Reading a Nanobody Design Run Against Ferrous Iron Transport Protein A

The target is ferrous iron transport protein A from Streptomyces, possibly one domain of it: MEPVRKKDIHMTIRYYLSFSMDPLMPREGEGDFNFFALGDGEINSTGGTVVRLDPGQQGSLDVCTSDTRYVRRLEVAELTPGTQLCVVNKGNVGLIEIRALPDPKAPSSYLTFDATIWRQAIRSQ

The starting binder is a nanobody, numbered sequentially along the chain shown: QVQLQESGGGLVQAGGSLRLSCAASGSDISKNQVTWYRQAPGKQREWVATMLSGGYLFYASSVEGRFTLSRDNAKNTVYLQMNSLKPEDTAVYYCNLERGRDEYWGQGTQVTVSS

Structure prediction before any mutation:
């Protein structure tokens, strides 16, 4: 199965990444991978699940489809550069690697990440 | 009680600049989320920019690089510096403060950008 990949995605609050839409870029709204303006920033998935992988753990389609440690949301403060997340929603599987967190000293703040998306990787039996 | 007053709107030619102010009373802007929205005639209200309590600044893609948020905590005021204004920026601009589950709105200030 060939994933769709995009590096260095910059996403601001109130934006989301859709795993099924092309081009693979943030849009205003909510969907598969969201960045919310709550506290100092939160991420979640509308109707989906998020897993933060252990430090040093390498994500893959197999890892992201077998991990049961999912949560509904994560605060940005719980993340560090290099953190990998598995996001599962509507049969799509996303591996998100955090590249940079919002910086209060920057003139504009972003969540910056790489995305690897396996579309329709999960089927109901 | 929490009150917000916007000011600084007006008429300006395309390429010009304006600075909007949102002065708050009854709540500390540095401990709350402050957001600017705008609404043009016949359109839905749209998000412009947000300052989180920690000082993080976020902008809609349509204004990124042209608009700048700042605050003066001593005056309990948030500013929106709007540069390189375009006719598409014409709207009533509203300040919003979120404190927990509560939202507070100002009355708005008109910005009109002529070509």
């Amino acid at each position: 199965m060939e994933p769709v990949r995009k590096k260095d995605i910059h996403m601001t609050i109130r934006y989301y990444l859709s795993f099924s839409m092309d081009p693979l870029m943030p849009r205003e709204g909510e969907g598969d991978f969201n960045f919310f303006a709550l506290g100092d920033g939160e991420i979640n998935s509308t109707g989906g699940t998020v897993v933060r992988l252990d430090p040093g753990q390498q994500g893959s389609l197999d890892v992201c489809t077998s991990d049961t440690r999912y949560v509904r949301r994560l605060e940005v403060a719980e993340l560090t550069p290099g953190t990998q997340l598995c996001v599962v929603n509507k049969g799509n599987v996303g591996l998100i690697e955090i590249r940079a967190l919002p910086d209060p000293k920057a003139p504009s703040s972003y969540l910056t990440f790489d995305a690897t998306i396996w579309r329709q990787a999960i089927r109901s039996q | 009680q929490v009150q917000l007053q916007e000011s600084g709107g007006g008429l300006v030619q395309a390429g010009g600049s304006l600075r909007l102010s949102c002065a708050a009373s009854g709540s500390d802007i540095s401990k709350n989320q402050v957001t600017w929205y705008r609404q043009a005639p016949g359109k839905q209200r749209e998000w412009v920019a947000t300052m989180l309590s920690g000082g993080y600044l976020f902008y809609a893609s349509s204004v990124e690089g042209r608009f700048t948020l700042s605050r003066d905590n001593a005056k309990n005021t948030v500013y929106l510096q709007m540069n390189s204004l375009k006719p598409e920026d014409t709207a009533v601009y509203y300040c919003n403060l979120e404190r927990g589950r509560d939202e507070y709105w100002g009355q708005g200030t008109q910005v009109t950008v002529s070509s």

Every structure here, and every stated effect on binding, comes from a prediction model and not from a laboratory test.

1. The first design carries Y56W, L57K and E98H, and its baseline is the starting nanobody. When you put these three substitutions into the binder, predicted affinity for the target falls. In the baseline, the binder's Tyr56, in CDR2, lies against the target's Asp40, Pro102, Asp103 and Pro104. Its neighbour Leu57 pairs backbone to backbone with the target's Ser109, while Glu98, in CDR3, has no steady contact. The new complex isn't predicted confidently enough to read its contacts, so we can't say which substitution matters. The baseline stays.

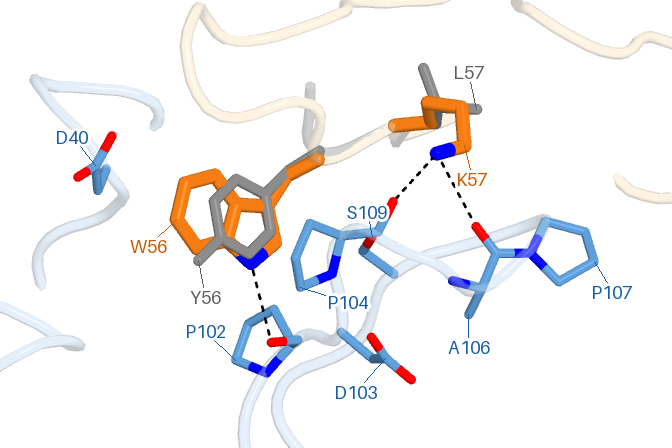
Y56W and L57K near the target's Asp40, Pro102, Pro104 and Ser109, with the old side chains gray, the new ones orange and the target's residues blue. Each close-up shows one of several predicted models, with close polar atoms joined by dashes; only those that persist from model to model count as bonds in the text.

2. Next come G54H, G55F, Y56E and F58H, all in CDR2. Taken together, they may well make the binder grip the target far less tightly than the baseline, by prediction. Before the change, the binder's Gly54 offers a backbone hydrogen bond to the target's Asp40, and Gly55 just grazes Pro104. Tyr56 covers Asp40 and the 102 to 104 stretch, and Phe58 nestles among Thr12, Ile13, Phe35, Pro102 and Ser109. The new contacts can't be read with confidence. One possible reason is that Glu56 brings negative charge towards the target's Asp40 and Asp103. The baseline stays.

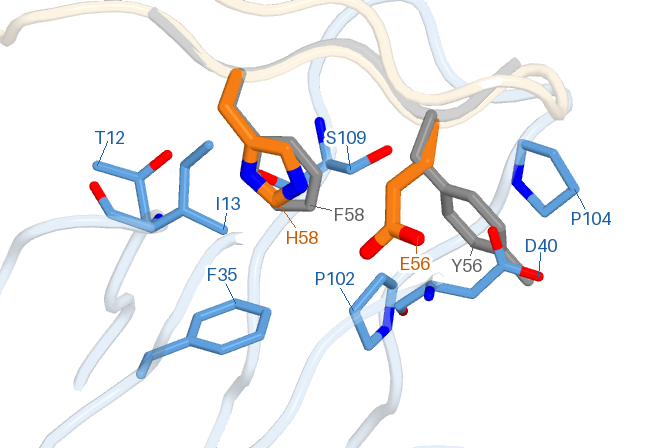
F58H and Y56E, laid onto the earlier design's pose, near the target's Ile13, Phe35, Asp40 and Pro102.

3. This design combines L52F, G54L and Y59F, again in CDR2. The trio renders the binder much more potent at binding the target, according to the prediction. The binder's Leu52 sits against the target's Ala37 and Asp40; Phe52 keeps both and adds Ile13 and Gly41. Leu54 gives up glycine's backbone hydrogen bond to Asp40 and only skims Asp40 and Pro104. Phe59 stays against Ser108, as Tyr59 did, though the binder's Glu64 loses its hydrogen bond to that serine. The broader aromatic surface at 52 probably helps, but the three changes aren't separated. This design becomes the baseline.

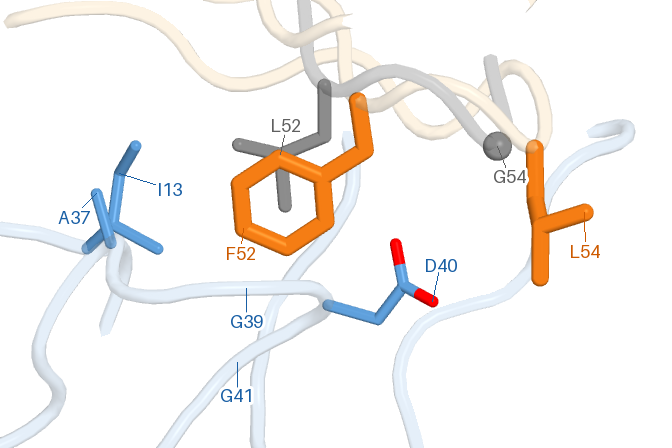
L52F and G54L beside the target's Ile13, Ala37, Asp40 and Gly41.

4. Now K31S, in CDR1, joins L54A and L57T, in CDR2. This variant is set against the baseline, and its predicted binding to the target is found to be inferior. Position 31 has no steady contact before or after. At 54, alanine loses leucine's light touch on the target's Asp40 and Pro104. At 57, leucine's packing against Pro107 gives way to a hydrogen bond from threonine's side chain to that proline's backbone, and the backbone bonds with Ser109 survive. The binder's Trp47 also loses Tyr15, while Glu64 gains packing on Ser108. Lost nonpolar surface at 54 and 57 may be to blame. The baseline stays.

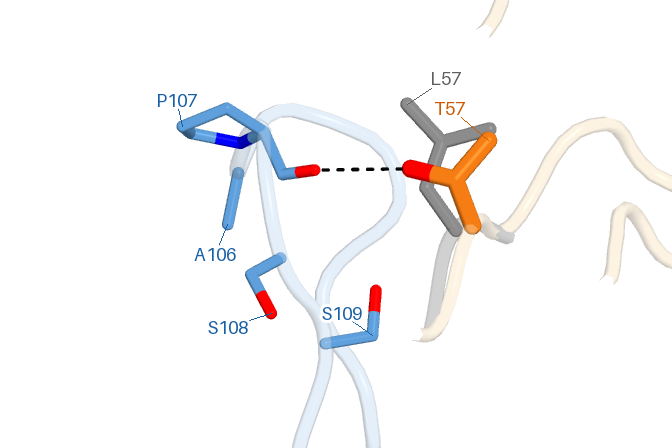
L57T beside the target's Ala106, Pro107, Ser108 and Ser109.

5. Four CDR2 substitutions arrive together: F52Y, L54W, Y56Q and F58H. When you put them into the binder, predicted affinity for the target falls sharply. In the baseline, the binder's Phe52 covers the target's Ile13, Ala37, Asp40 and Gly41. Leu54 grazes Asp40 and Pro104, Tyr56 rests on Pro102, Asp103 and Pro104, and Phe58 sits against Ile13, Phe35, Pro102 and Ser109. The model gives no trustworthy view of the replacements. Histidine is more polar than phenylalanine, which may suit the nonpolar surroundings of position 58 poorly, but three other changes share the result. The baseline stays.

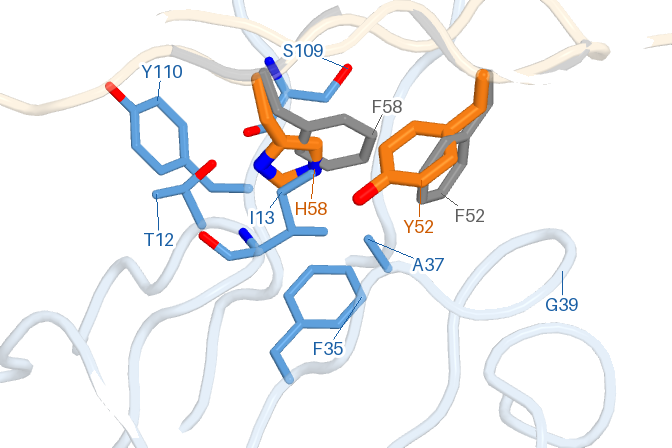
F58H and F52Y, laid onto the earlier design's pose, near the target's Ile13, Phe35, Ala37 and Ser109.

6. Here Y56W, L57K and E98H return on the newer baseline, together with T35N in CDR1. Taken as a set, they may well bind the target more tightly than the baseline, the model predicts. The binder's Trp56 now packs on the target's Val76, Ala77, Pro102 and Pro104, and its side chain hydrogen-bonds to the backbone of Pro102. Lys57 swaps leucine's packing on Pro107 for side-chain hydrogen bonds to the backbone of Pro104 and Ala106, keeping its own backbone bonds with Ser109. Asn35 loses a faint touch on Arg14, and His98 reaches nothing steadily. Ser53 gains a backbone hydrogen bond to Asp40, and Glu64 regains one to Ser108, while Trp47 and Ser61 lose some contacts. Tryptophan's larger aromatic surface plausibly contributes. This design becomes the baseline.

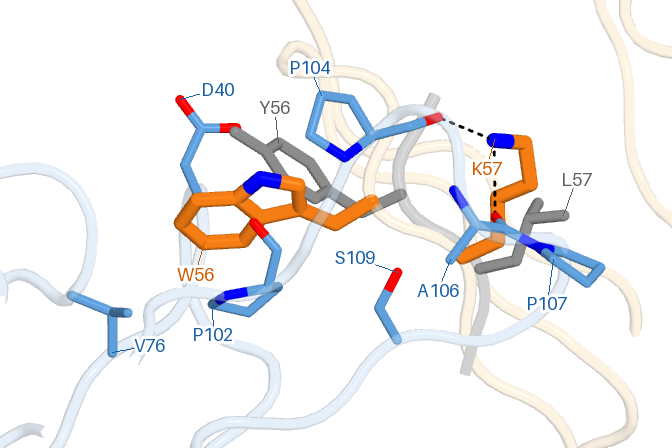
Y56W and L57K beside the target's Val76, Pro102, Pro104, Ala106 and Ser109.

7. The next design brings Q33I, in CDR1, with F52L and W56S, in CDR2. The combination renders the binder far less potent at binding the target, by prediction. The binder's Gln33 uses its side chain to hydrogen-bond the backbone of the target's Ala37 and Gly39; Ile33 instead packs on Leu38 and Gly39. Leu52 keeps only Asp40 of phenylalanine's four neighbours, and Ser56 merely brushes Pro102, Asp103 and Pro104. Nearby, Thr50 loses Ile13, and Ser53 and Lys57 each lose a backbone hydrogen bond. The shrunken side chains at 52 and 56 fit the drop, though we can't apportion it. The baseline stays.

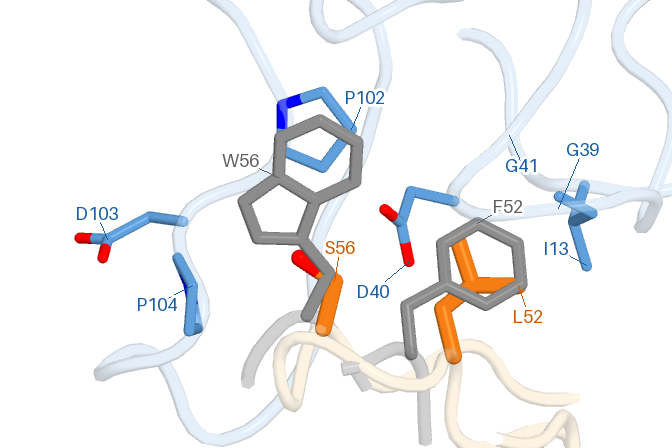
F52L and W56S near the target's Ile13, Asp40, Pro102 and Pro104.

8. In this design, S53L, G55P and F59W all change CDR2. The variant is set against the baseline, and its predicted binding to the target is found to be greatly inferior. The binder's Ser53 holds the target's Asp40 through hydrogen bonds from both side chain and backbone. Gly55 barely meets Pro104, and Phe59 lies against Ser108. With no dependable predicted pose for the new version, the contacts don't tell us which change does the harm. The baseline stays.

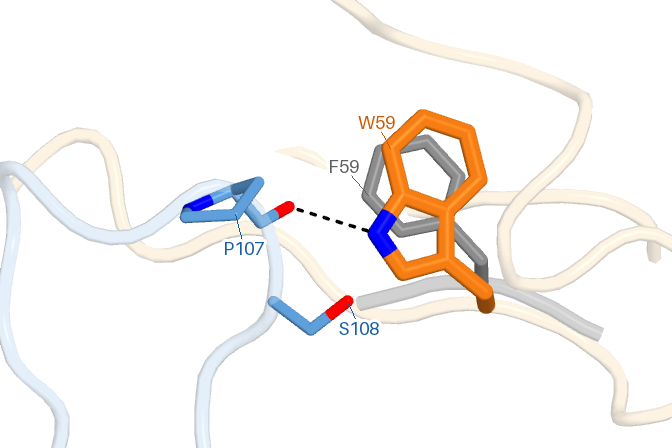
F59W near the target's Pro107 and Ser108.

9. A single substitution this time, S53E. When you put S53E into the binder, predicted affinity for the target falls. The binder's Ser53, in CDR2, hydrogen-bonds to the target's Asp40 with its side chain and its backbone. Glu53 places a second negative charge close to that aspartate, and repulsion between the two is the likely reason. The baseline stays.

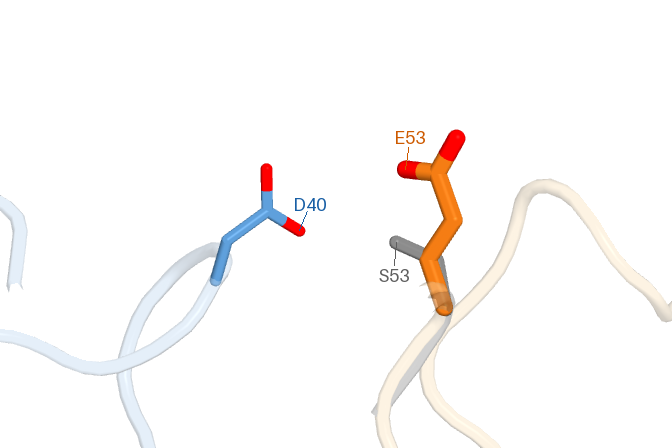
S53E beside the target's Asp40.

10. Another lone change in CDR2, F58S. Taken alone, the F58S variant may well bind the target far less tightly than the baseline, the model predicts. The binder's Phe58 sits among the target's Thr12, Ile13, Phe35, Pro102 and Ser109. Ser58 gains a hydrogen bond to Thr12 and still meets Ile13, but it loses the other three. Trp56 shifts slightly too, gaining Ser109 and losing Ala77. It seems that one hydrogen bond doesn't repay the lost aromatic surface. The baseline stays.

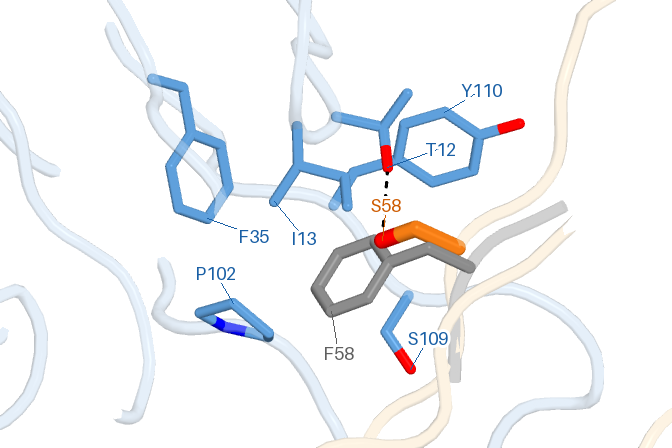
F58S near the target's Thr12, Ile13, Phe35 and Pro102.

11. We now have F52D, S53H and F58Y in one design. Together they render the binder much less potent at binding the target, as predicted. In the baseline, the binder's Phe52 spans the target's Ile13, Ala37, Asp40 and Gly41, Ser53 hydrogen-bonds to Asp40, and Phe58 fills its mostly nonpolar spot. The new contacts are too uncertain to describe. Asp52 would bring negative charge towards Asp40, a reasonable suspect but not an isolated one. The baseline stays.

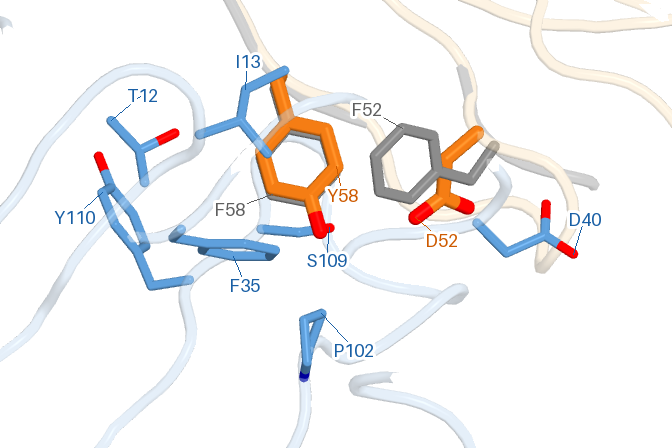
F58Y and F52D, laid onto the earlier design's pose, near the target's Ile13, Phe35, Asp40 and Ser109.

12. One substitution again, F59T. The F59T variant is set against the baseline, and its predicted binding to the target is found to be superior. The binder's Phe59, in CDR2, only packs on the target's Ser108; Thr59 hydrogen-bonds to it through both side chain and backbone. Trp56 gains Leu101 and Lys57 gains Pro107, while Lys57 loses one backbone bond to Ser109, Phe58 loses Thr12, and Glu64 loses Ser108. A small polar side chain probably suits a serine better than a phenyl ring. This design becomes the baseline.

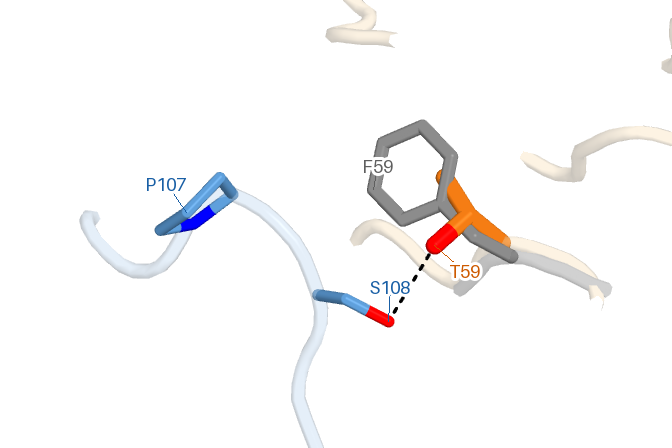
F59T beside the target's Pro107 and Ser108.

13. The next design has G55K alone. When you put G55K into the binder, predicted affinity for the target falls steeply. The binder's Gly55, in CDR2, just grazes the target's Pro104. Lys55 instead skims Gly39 and Asp40, and the whole predicted pose changes. Lysine's charge is opposite to that of Asp40, so charge offers no ready explanation, and the contacts don't supply another. The baseline stays.

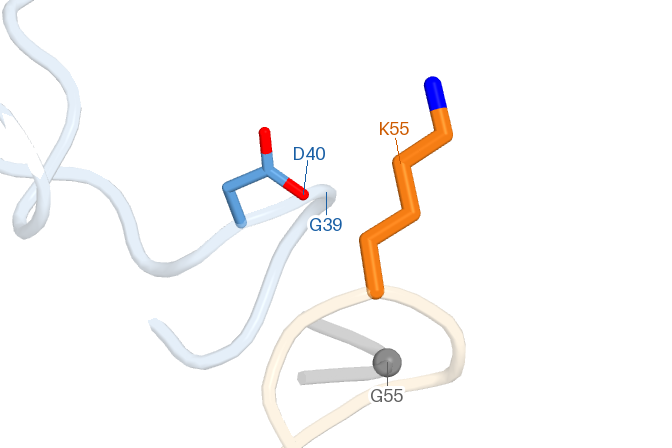
G55K near the target's Gly39 and Asp40, with the old binder laid onto the new pose.

14. Three neighbours change at once: W56S, K57F and F58G. Taken as a group, they may well bind the target far less tightly than the baseline, by prediction. The binder's Trp56 covers the target's Val76, Ala77, Leu101, Pro102 and Pro104 and hydrogen-bonds to the backbone of Pro102. Lys57 reaches the backbone of Pro104 and packs on Pro107, and Phe58 covers Ile13, Phe35, Pro102 and Ser109. No reliable contacts emerge for the replacements. Losing two large aromatic side chains is a likely part of the cost. The baseline stays.

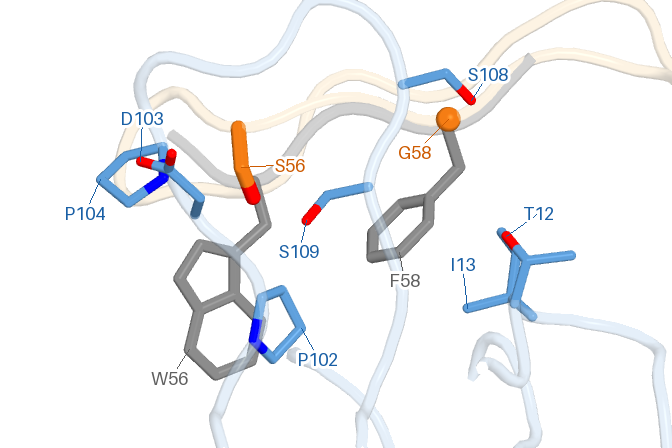
W56S and F58G, laid onto the earlier design's pose, near the target's Ile13, Pro102, Pro104 and Ser109.

15. S53L now appears by itself. S53L renders the binder less potent at binding the target, the model predicts. The binder's Leu53 packs on the target's Asp40 but loses both of serine's hydrogen bonds to it, while Glu64 gains packing on Ser108. A nonpolar side chain is probably a poor partner for a charged aspartate. The baseline stays.

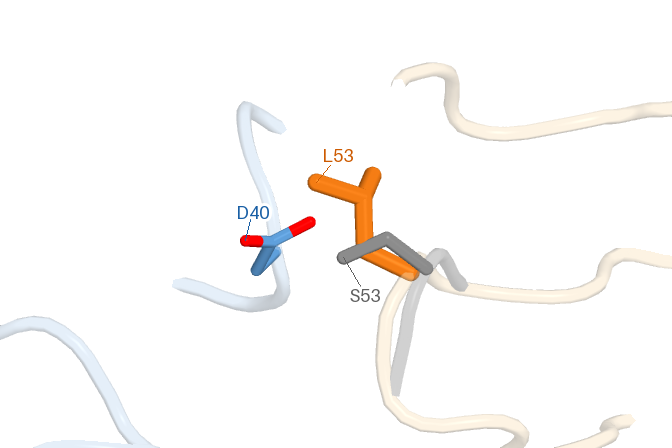
S53L beside the target's Asp40.

16. This design joins F52G, L54I, F58M and T59L. The variant is set against the baseline, and its predicted binding to the target is found to be far inferior. The binder's Phe52 and Phe58 supply broad contact around the target's Ile13, Leu54 lightly touches Asp40, Ala77 and Pro104, and Thr59 hydrogen-bonds to Ser108. The new arrangement can't be read confidently. The loss of both aromatic rings may well matter, though the changes aren't separated. The baseline stays.

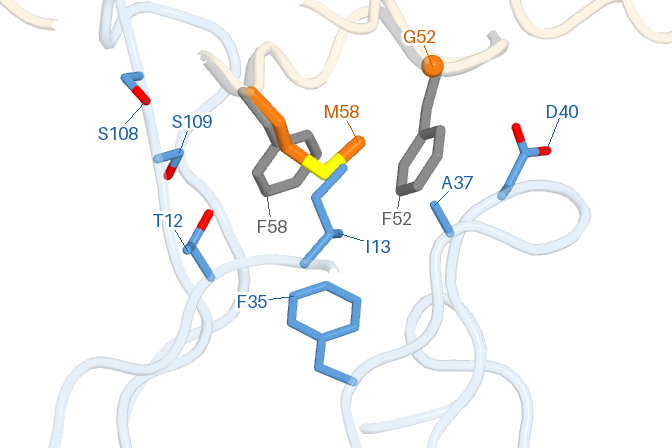
F58M and F52G, laid onto the earlier design's pose, near the target's Ile13, Phe35, Ala37 and Asp40.

The overall best is therefore the twelfth design, predicted to bind far better than the starting nanobody: QVQLQESGGGLVQAGGSLRLSCAASGSDISKNQVNWYRQAPGKQREWVATMFSLGWKFTASSVEGRFTLSRDNAKNTVYLQMNSLKPEDTAVYYCNLHRGRDEYWGQGTQVTVSS

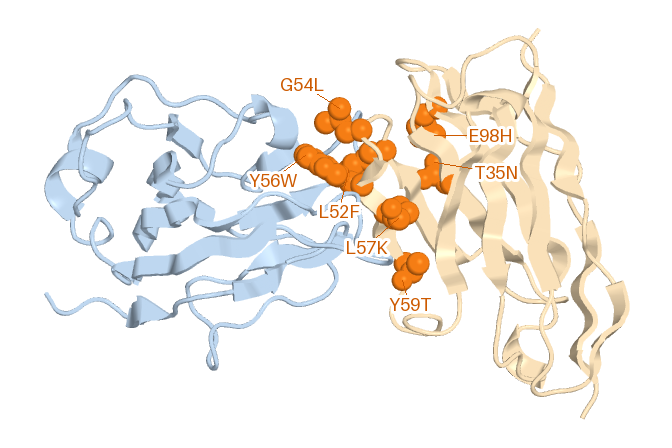
The whole final complex, with the target pale blue, the binder pale orange and the side chains that differ from the start shown as orange spheres.

So what does this target want from a binder? The predictions favor a CDR2 that carries most of the interface. Position 58 wants phenylalanine against Ile13, Phe35 and Pro102: serine alone costs a lot, and every other replacement sits in a losing combination. Position 52 also appears to want phenylalanine, and 56 tryptophan, over the proline-rich stretch, though neither was tested alone.

Position 53 wants a small, polar serine facing Asp40; glutamate and leucine each weaken predicted binding on their own. Position 59 favors threonine over phenylalanine beside Ser108. Glycine at 55 is worth keeping, since lysine alone is very costly there. Lysine at 57 and glutamine at 33 make useful-looking hydrogen bonds to the target's backbone, but their separate value is unproven.

What to avoid, then, is added negative charge near Asp40, clearest at 53, and the loss of aromatic surface, clearest at 58.